Side-chain requirements of a helical minibinder against calpastatin

The surface of bacterial calpastatin that this binder covers is made up of loops and adjoining stretches of helix. It is chemically mixed, with aromatic and aliphatic side chains lying among hydroxyl groups, exposed backbone and charges of both signs. The binder is a helical minibinder of 77 residues. Every structure and effect described here is computed from a prediction of the complex, and none has been measured.

The target sequence, which may be one domain of the protein, is: MTQEPNLTRFLEAQESDYARALTEIKNGRKQSHWMWYVFPQILGLGFSETAKFYSIQNVNEANAYLGHPVLGSRLREISQALLAIDGKTAHQILGSPDDVKLSSCMTLFGALTPTDPVFQAVLDKYYAGVPDPRTLAILKNGQQTP

The starting binder sequence is: SNIDLDKLKIFLKKQIKYLKKLAKKFPKDKPETDDKIDYLGETLIVIIENGILENEEEAKEKIKEIFKLIEKLEKMQ

Here is the predicted structure of the unmutated complex.
Amino acid sequence: MTQEPNLTRFLEAQESDYARALTEIKNGRKQSHWMWYVFPQILGLGFSETAKFYSIQNVNEANAYLGHPVLGSRLREISQALLAIDGKTAHQILGSPDDVKLSSCMTLFGALTPTDPVFQAVLDKYYAGVPDPRTLAILKNGQQTP
Amino acid sequence: SNIDLDKLKIFLKKQIKYLKKLAKKFPKDKPETDDKIDYLGETLIVIIENGILENEEEAKEKIKEIFKLIEKLEKMQ
């Protein structure tokens, strides 16, 4: 009601790693560990404690992340960089399970209102336009009254 | 040579519950271990949710890989 989501964990993790992540994506191959906080997933999908710590807690936090002047700009920028890669699949760029994490992230942020068309464009390019059904199911359940 | 898919699904669902318990024993900030845990969880879910193994030999190889990784994680704790 009166609290803003706390996004400090993403800012701190990305302070040293975002530039490397962007460079690796532009070169077409992820080579280091940054997926959890550069392409975050909705809570409920990850298994590791790191995945849980960097999960997007709910739609309110997802909106805050996308609207954040640093984090939102970075997510758009690195998603746009994925669109510029030619001749590679998501698996060839990211490996497993990070290719599935990307689909989940793009589905989450693509489902927001308002959002950026870049997220659906990544789904179109790398996943035949098919969103992650597990992410959609979590978002649907969070919107329904029990 | 024929796999009973219903029994396999039930067994894999039990492995998901076990993996969730095992994962809690690993602190965050172990990137290679966390990658393995997340890989295992994702692979198990994909096999269960698809309900259809598009390539039986690949599914058998993934299942063998999964159990080797679970055993390795158990030894690391």

The binder's second helix makes most of the starting interface. Its Pro31 and Asp35 meet target His33 and Trp36, Asp34 hydrogen bonds to target Thr50, and Asp38 reaches target Trp36, Phe47, Ser48 and Lys101. Binder Ile37 lies against target Phe47 and Ser48, while Tyr39, Glu42 and Ile45 extend the footprint over target Ser96, Pro97, Val100 and Arg134. The first helix also leans on target Phe47. All mutations are in the binder, and each design is made from the best design so far, initially the starting sequence.

Here Phe26→Asp/Glu32→Val is examined, and predicted binding is greatly diminished by it. Phe26, in a binder loop, only grazes target Glu49, and aspartate finds no lasting partner. Position 32 brushes target His33 with either side chain. Elsewhere, binder Lys30 gains a salt bridge to target Glu49, but Leu19 and Lys20 leave target Phe47. The harm may therefore be indirect, through a shift of the loop and first helix. The starting design is kept.

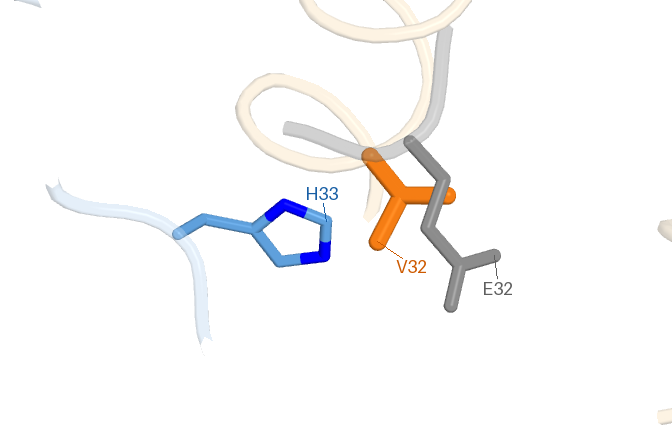
Glu32→Val beside target His33, with the old side chain in gray, the new one in orange and the target in blue. Each close-up shows one of several predicted models, with close polar atoms joined by dashes; the text follows the consensus of the predictions, so the two can differ.

Ile37→Val/Glu42→Arg is predicted to render the binder far less potent. Ile37 rests on target Phe47 and Ser48, and Glu42 forms a salt bridge with target Arg134, whereas the variant cannot be placed reliably on the target. Valine removes a carbon from the packing and arginine brings positive charge toward another arginine, so either could be responsible.

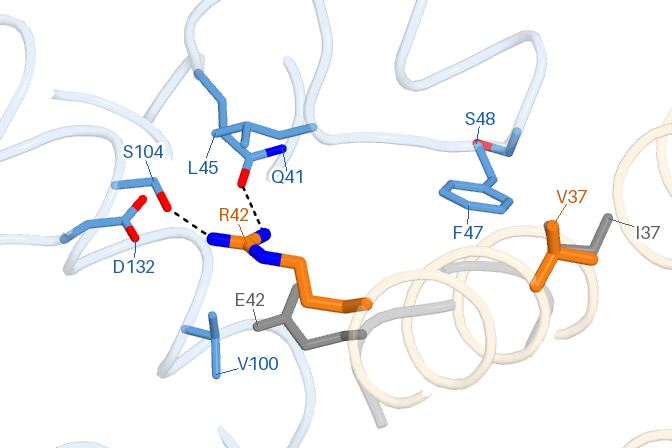
Ile37→Val/Glu42→Arg among target residues including Phe47, Ser48, Val100 and Asp132.

The Ile37→Tyr/Gly41→Trp variant is modelled as a much weaker binder than the best design so far. Both original residues face target Phe47, the isoleucine closely and the glycine only marginally. No dependable arrangement emerges with aromatic rings in their place, perhaps because there is too little room.

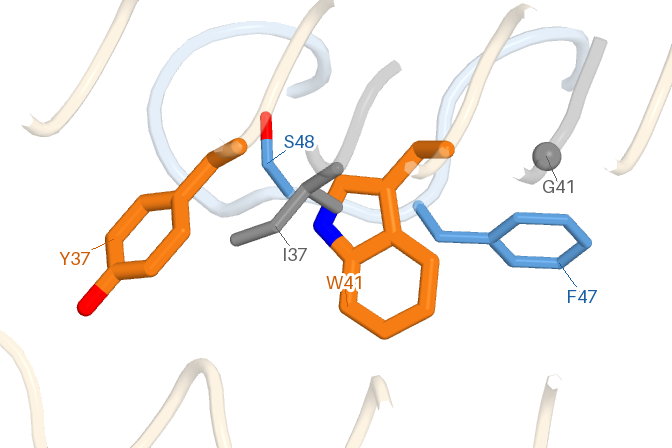
Ile37→Tyr/Gly41→Trp beside target Phe47 and Ser48.

It would seem that Glu42→Tyr leaves predicted affinity higher. The glutamate, in the second helix, touches target Pro97 and Val100 and pairs with Arg134. Tyrosine gives up the salt bridge and lies against Val100 and Arg134. An exposed ion pair often contributes little because water competes for both charges, and a ring that covers the valine and the flank of the arginine plausibly suits this patch better. Tyr42 is carried forward.

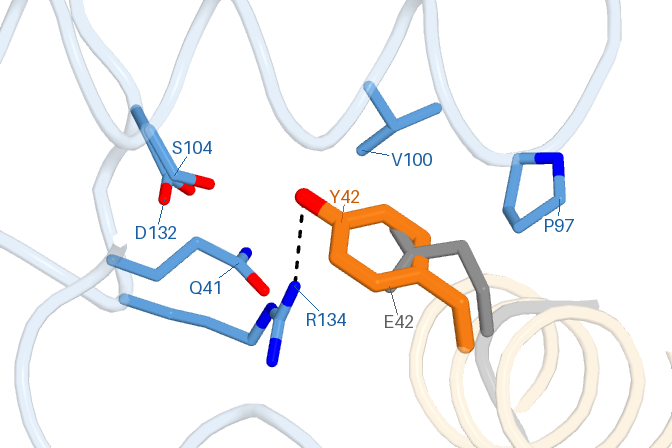
Glu42→Tyr among target residues including Pro97, Val100 and Arg134.

Computed binding strength for the Pro31→Lys/Ile45→Trp variant seems far higher than for the best design so far. Pro31, early in the second helix, touches target His33. Lysine lies along target His33 and Trp36, hydrogen bonds to target Tyr37 and forms a salt bridge with target Asp17, using both its hydrocarbon stem and its charged tip. Further along the helix, Ile45 contacts target Phe47 and Arg134, while tryptophan contacts only the arginine, a favorable type of partner for an indole ring. Binder Asp34 also gains a hydrogen bond to the backbone of target Thr50, although Leu19 and Lys20 stop packing against target Phe47. The lysine's new contacts are the more conspicuous, but the gain belongs to the pair, and both mutations are carried forward with Tyr42.

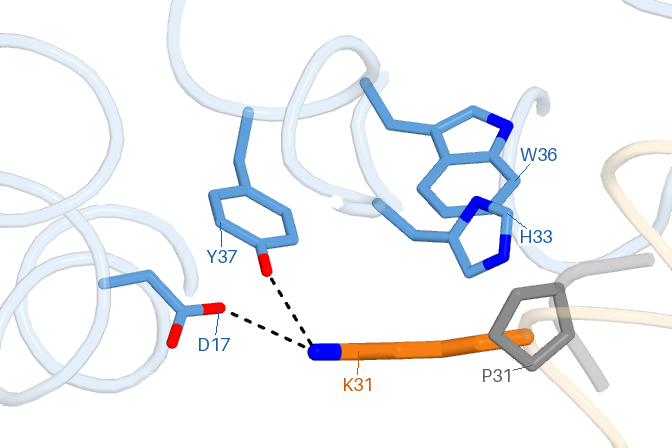
Pro31→Lys with target Asp17, His33, Trp36 and Tyr37.

Modelling suggests that, upon Lys20→Tyr/Asp38→Phe, the binder loses much of its affinity. Lys20, in the first helix, now hydrogen bonds to the backbone of target Phe47. Asp38 bonds to the side chains of target Trp36 and Ser48 and the backbone of Phe47 and Ser48, and pairs with target Lys101. Phenylalanine can replace none of these polar bonds, which may be why the variant has no well-defined position, though the change at 20 could contribute.

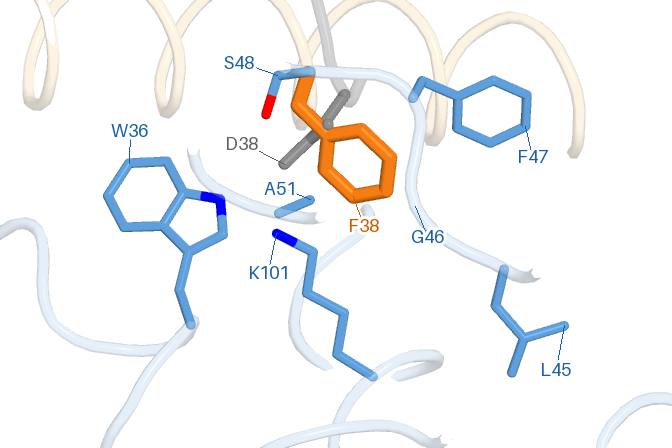
Asp38→Phe laid onto the earlier design's pose, near target Trp36, Phe47, Ser48 and Lys101.

Ile37→Val is examined here on its own, and predicted binding is sharply diminished. Valine touches target Phe47 and Ser48 just as isoleucine does, so the identity of the partners does not explain the loss. The shorter side chain may simply fill the space less snugly.

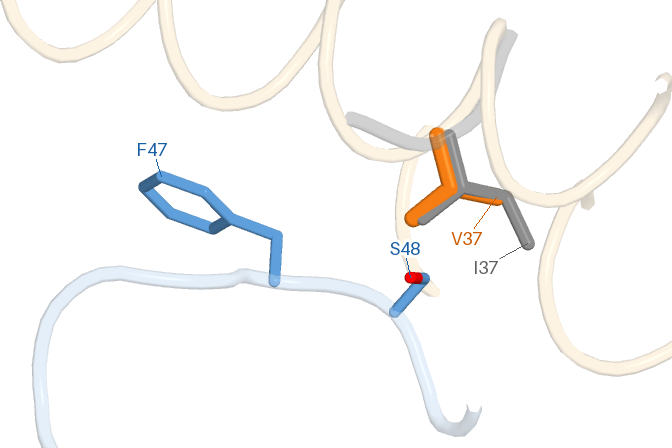
Ile37→Val beside target Phe47 and Ser48.

Lys31→Val/Gly41→Trp renders the binder much less potent in the prediction. Valine lacks the reach and charge with which Lys31 engages target Asp17 and Tyr37, and tryptophan adds bulk where glycine just meets target Phe47. The resulting complex is too uncertain to interpret, and the two effects cannot be separated.

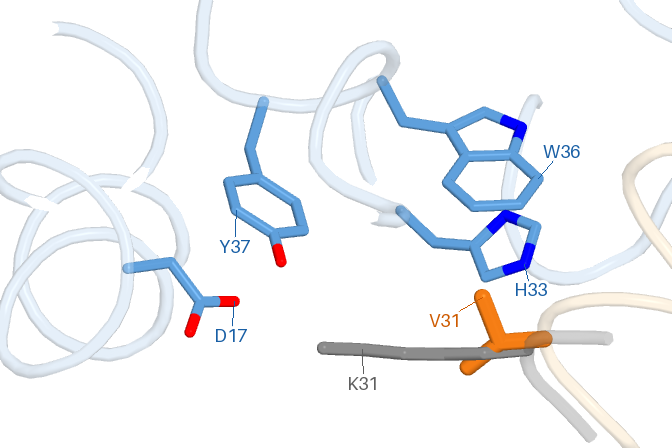
Lys31→Val with target Asp17, His33, Trp36 and Tyr37.

The Asp35→Ser variant is expected to be a far weaker binder than the best design so far. Asp35 sits against target His33 and Trp36, close to the like charge of target Asp98. Serine removes that apparent repulsion and keeps the Trp36 contact, but loses His33, which hydrogen bonds to binder Glu32 instead. The fit of aspartate beside the histidine appears to be worth more than relief from a nearby negative charge.

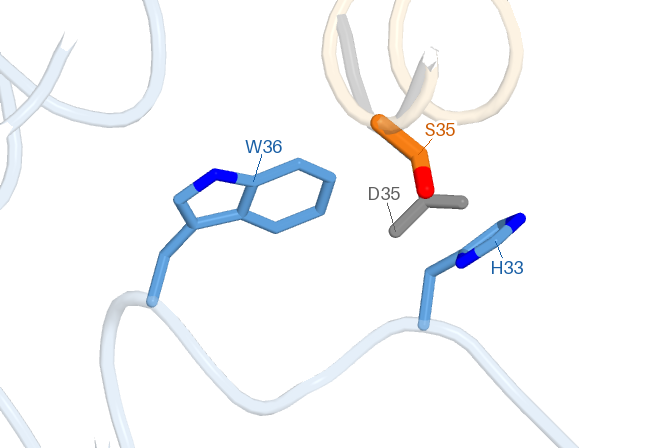
Asp35→Ser beside target His33 and Trp36.

Asp38→Leu would seem to leave computed affinity much lower. Leucine is close to aspartate in size and branching, but it cannot hydrogen bond to target Trp36, Phe47 and Ser48 or balance the charge of target Lys101, and no convincing binding mode is found. As a single mutation, it points to the carboxylate itself as what this site requires.

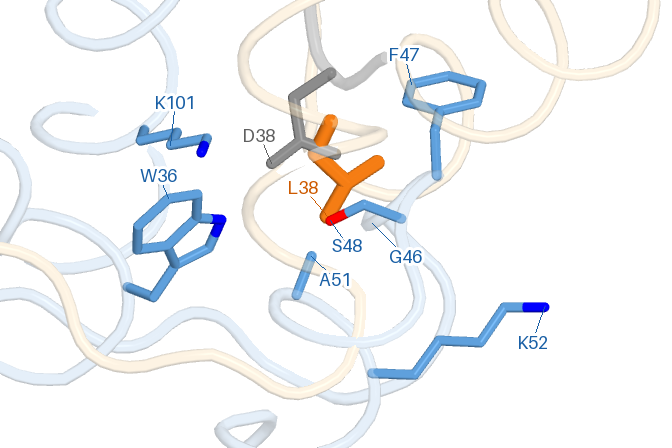
Asp38→Leu laid onto the earlier design's pose, near target Trp36, Phe47, Ser48 and Lys101.

Predicted binding strength for Asp35→Tyr/Ile37→Ala seems far lower than for the best design so far. Tyrosine keeps the aspartate's contacts with target His33 and Trp36, adds target Pro97 and hydrogen bonds to the backbone of target Ser96. Alanine, however, scarcely reaches target Phe47 and Ser48. Given the result with valine at 37, that lost packing is a likely cause, and the value of Tyr35 alone remains unknown.

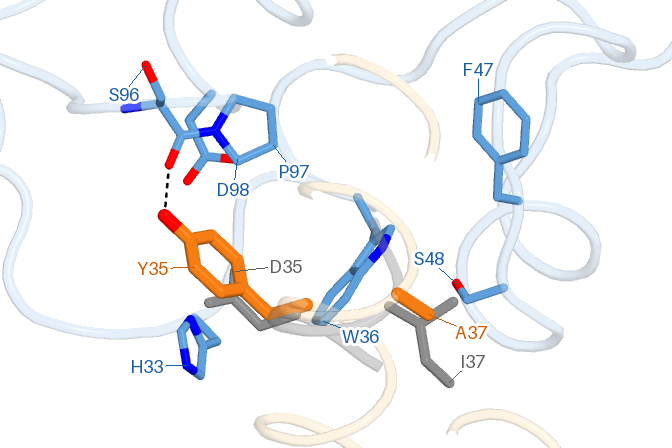
Asp35→Tyr/Ile37→Ala among target residues including His33, Trp36, Phe47, Ser48, Ser96 and Pro97.

Modelling suggests a large loss of affinity upon Glu32→Asp/Tyr42→Met. Either acid at 32 only skims target His33. Tyr42 covers target Pro97 and Val100 in the best design so far, whereas methionine retains only Val100. Binder Lys31 also loses its salt bridge to target Asp17, and Asp35 its contact with target His33. A flexible chain may seat the helix less well than a ring, although the change at 32 cannot be excluded.

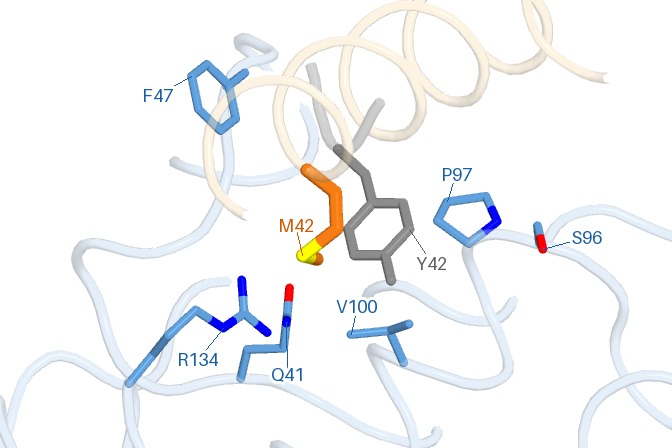
Tyr42→Met among target residues including Pro97, Val100 and Arg134.

Here Gly41→Val is examined, and modelled binding is severely diminished by it. Glycine makes only glancing contact with target Phe47, yet with valine the binder finds no reliable seat. The absence of a side chain probably lets the second helix approach the target closely, a reading that also fits both designs containing Trp41.

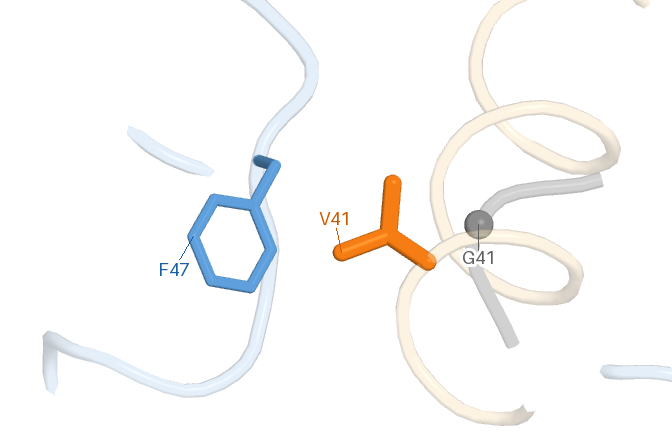
Gly41→Val beside target Phe47.

Asp34→Glu is predicted to make the binder far less potent. Glutamate still lies against target Ser48 and Thr50 and hydrogen bonds to the threonine, but the aspartate's bond to the Thr50 backbone is gone. Binder Lys31 loses target Asp17 and Tyr37, and Asp35 loses target His33, while Tyr42 regains target Arg134. With charge unchanged, the extra methylene appears enough to displace the early part of the helix.

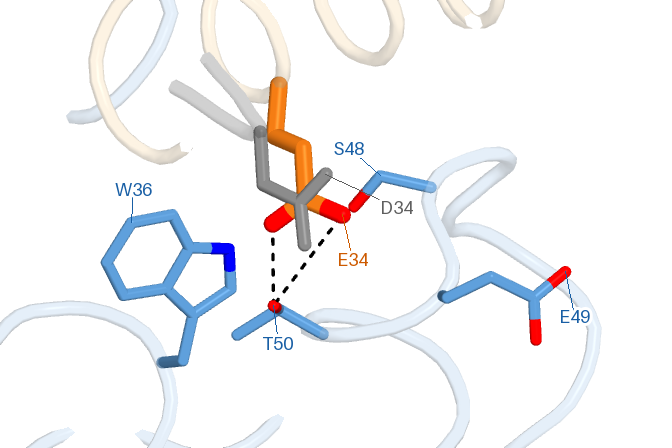
Asp34→Glu with target Trp36, Ser48, Glu49 and Thr50.

The Asp38→Pro/Tyr39→Phe variant is computed to be a much weaker binder than the best design so far. Proline removes the polar bonds around target Ser48 and Lys101 and tends to distort a helix. Phenylalanine removes the hydroxyl from a ring that rests on target Ser96 and Pro97. The new contacts cannot be established, and since losing Asp38 could suffice, the result says little about position 39.

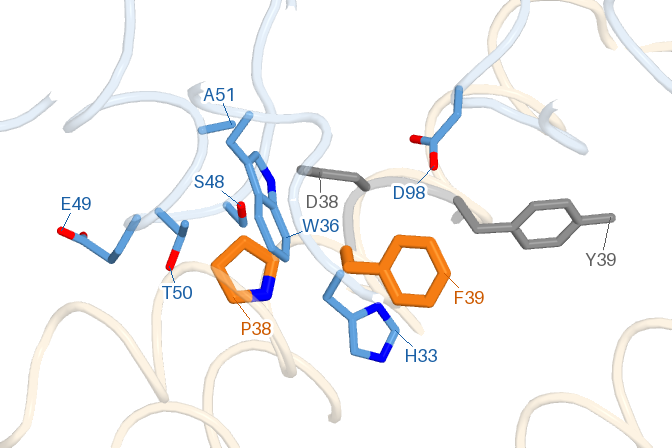
Asp38→Pro/Tyr39→Phe laid onto the earlier design's pose, near target His33, Trp36, Ser48 and Asp98.

It would seem that Asp6→Asn/Tyr42→Glu leaves predicted affinity far lower. Asp6, in the first helix, has no persistent partner, and the return to glutamate removes the ring from target Pro97 and Val100. The direction agrees with the earlier preference for tyrosine. The contacts do not explain why the binder's placement now becomes uncertain, since the starting design accommodates Glu42.

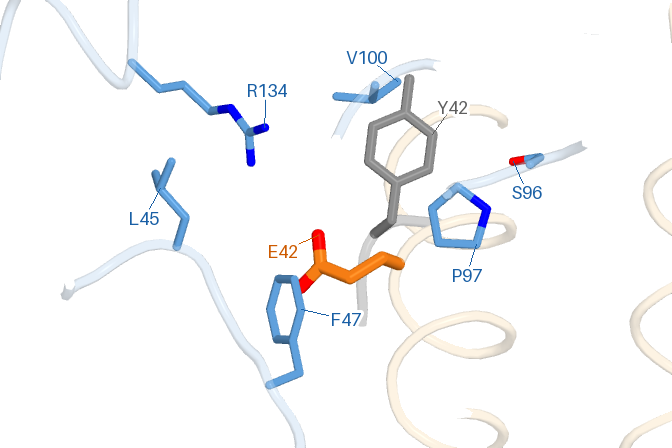
Tyr42→Glu laid onto the earlier design's pose, near target Pro97, Val100 and Arg134.

Modelled binding strength for Asp34→Lys/Asp35→Asn seems much lower than for the best design so far. A long cation replaces the short acid bonded to target Thr50, and a neutral amide replaces the acid beside target His33 and Trp36. No trustworthy geometry results. The sensitivity of position 34 to length makes lysine a plausible cause, but asparagine is not tested alone.

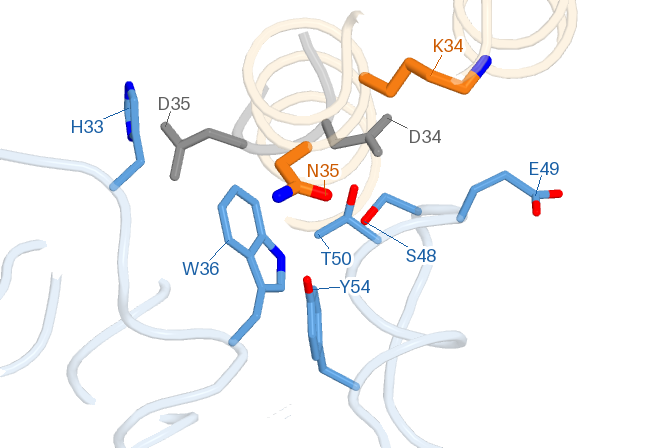
Asp34→Lys/Asp35→Asn laid onto the earlier design's pose, near target His33, Trp36, Ser48 and Thr50.

Modelling suggests that, upon Asp34→His, the binder loses a great deal of affinity. Histidine touches target Ser48, Glu49 and Thr50, exchanging the aspartate's hydrogen bonds to Thr50 for a bond to the Glu49 backbone. Binder Ile16 and Lys20 gain packing against target Phe47, and Lys28 against target Glu49. This broader contact apparently cannot make up for the specific bonds to the threonine.

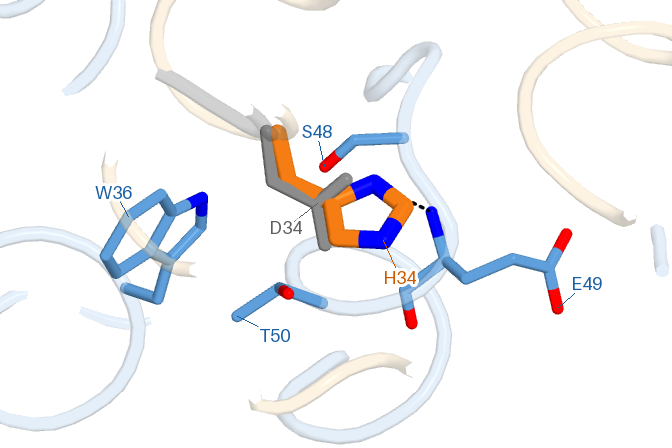
Asp34→His with target Trp36, Ser48, Glu49 and Thr50.

The best design overall carries Pro31→Lys/Glu42→Tyr/Ile45→Trp. It is predicted to bind far better than the starting design, and its interface is modelled with confidence.

Its sequence is: SNIDLDKLKIFLKKQIKYLKKLAKKFPKDKKETDDKIDYLGYTLWVIIENGILENEEEAKEKIKEIFKLIEKLEKMQ

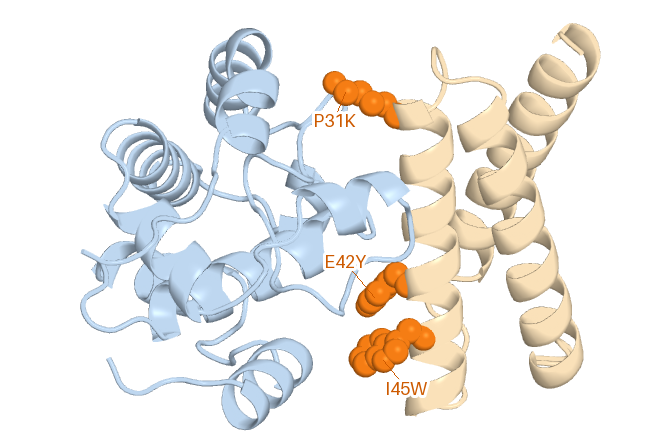
The whole final complex, with the target in pale blue, the binder in pale orange and the side chains that differ from the start as orange spheres.

The predictions favor a binder whose second helix presents a precisely fitted acidic center. Asp38 joins target Trp36, Phe47, Ser48 and Lys101, Asp34 holds the side chain and backbone of target Thr50, and Asp35 fits against target His33 and Trp36. Facing target Phe47, they favor a full isoleucine at 37 and glycine at 41. Around this center, they favor tyrosine at 42 over target Pro97 and Val100 and, as a pair, lysine at 31 reaching target Asp17 and tryptophan at 45 against target Arg134. Binder Tyr39 on target Ser96 and Pro97, Lys20 at the backbone of target Phe47 and Glu58 bonded to target His91 complete the interface, though their separate contributions are untested.

The same predictions argue against a nonpolar residue at 38, a larger one at 34 or 41, a smaller one at 35 or 37, and loss of the ring at 42. On this surface even a conservative substitution can be costly in modelled affinity, and neither extra contacts nor the removal of a like charge guarantees a gain.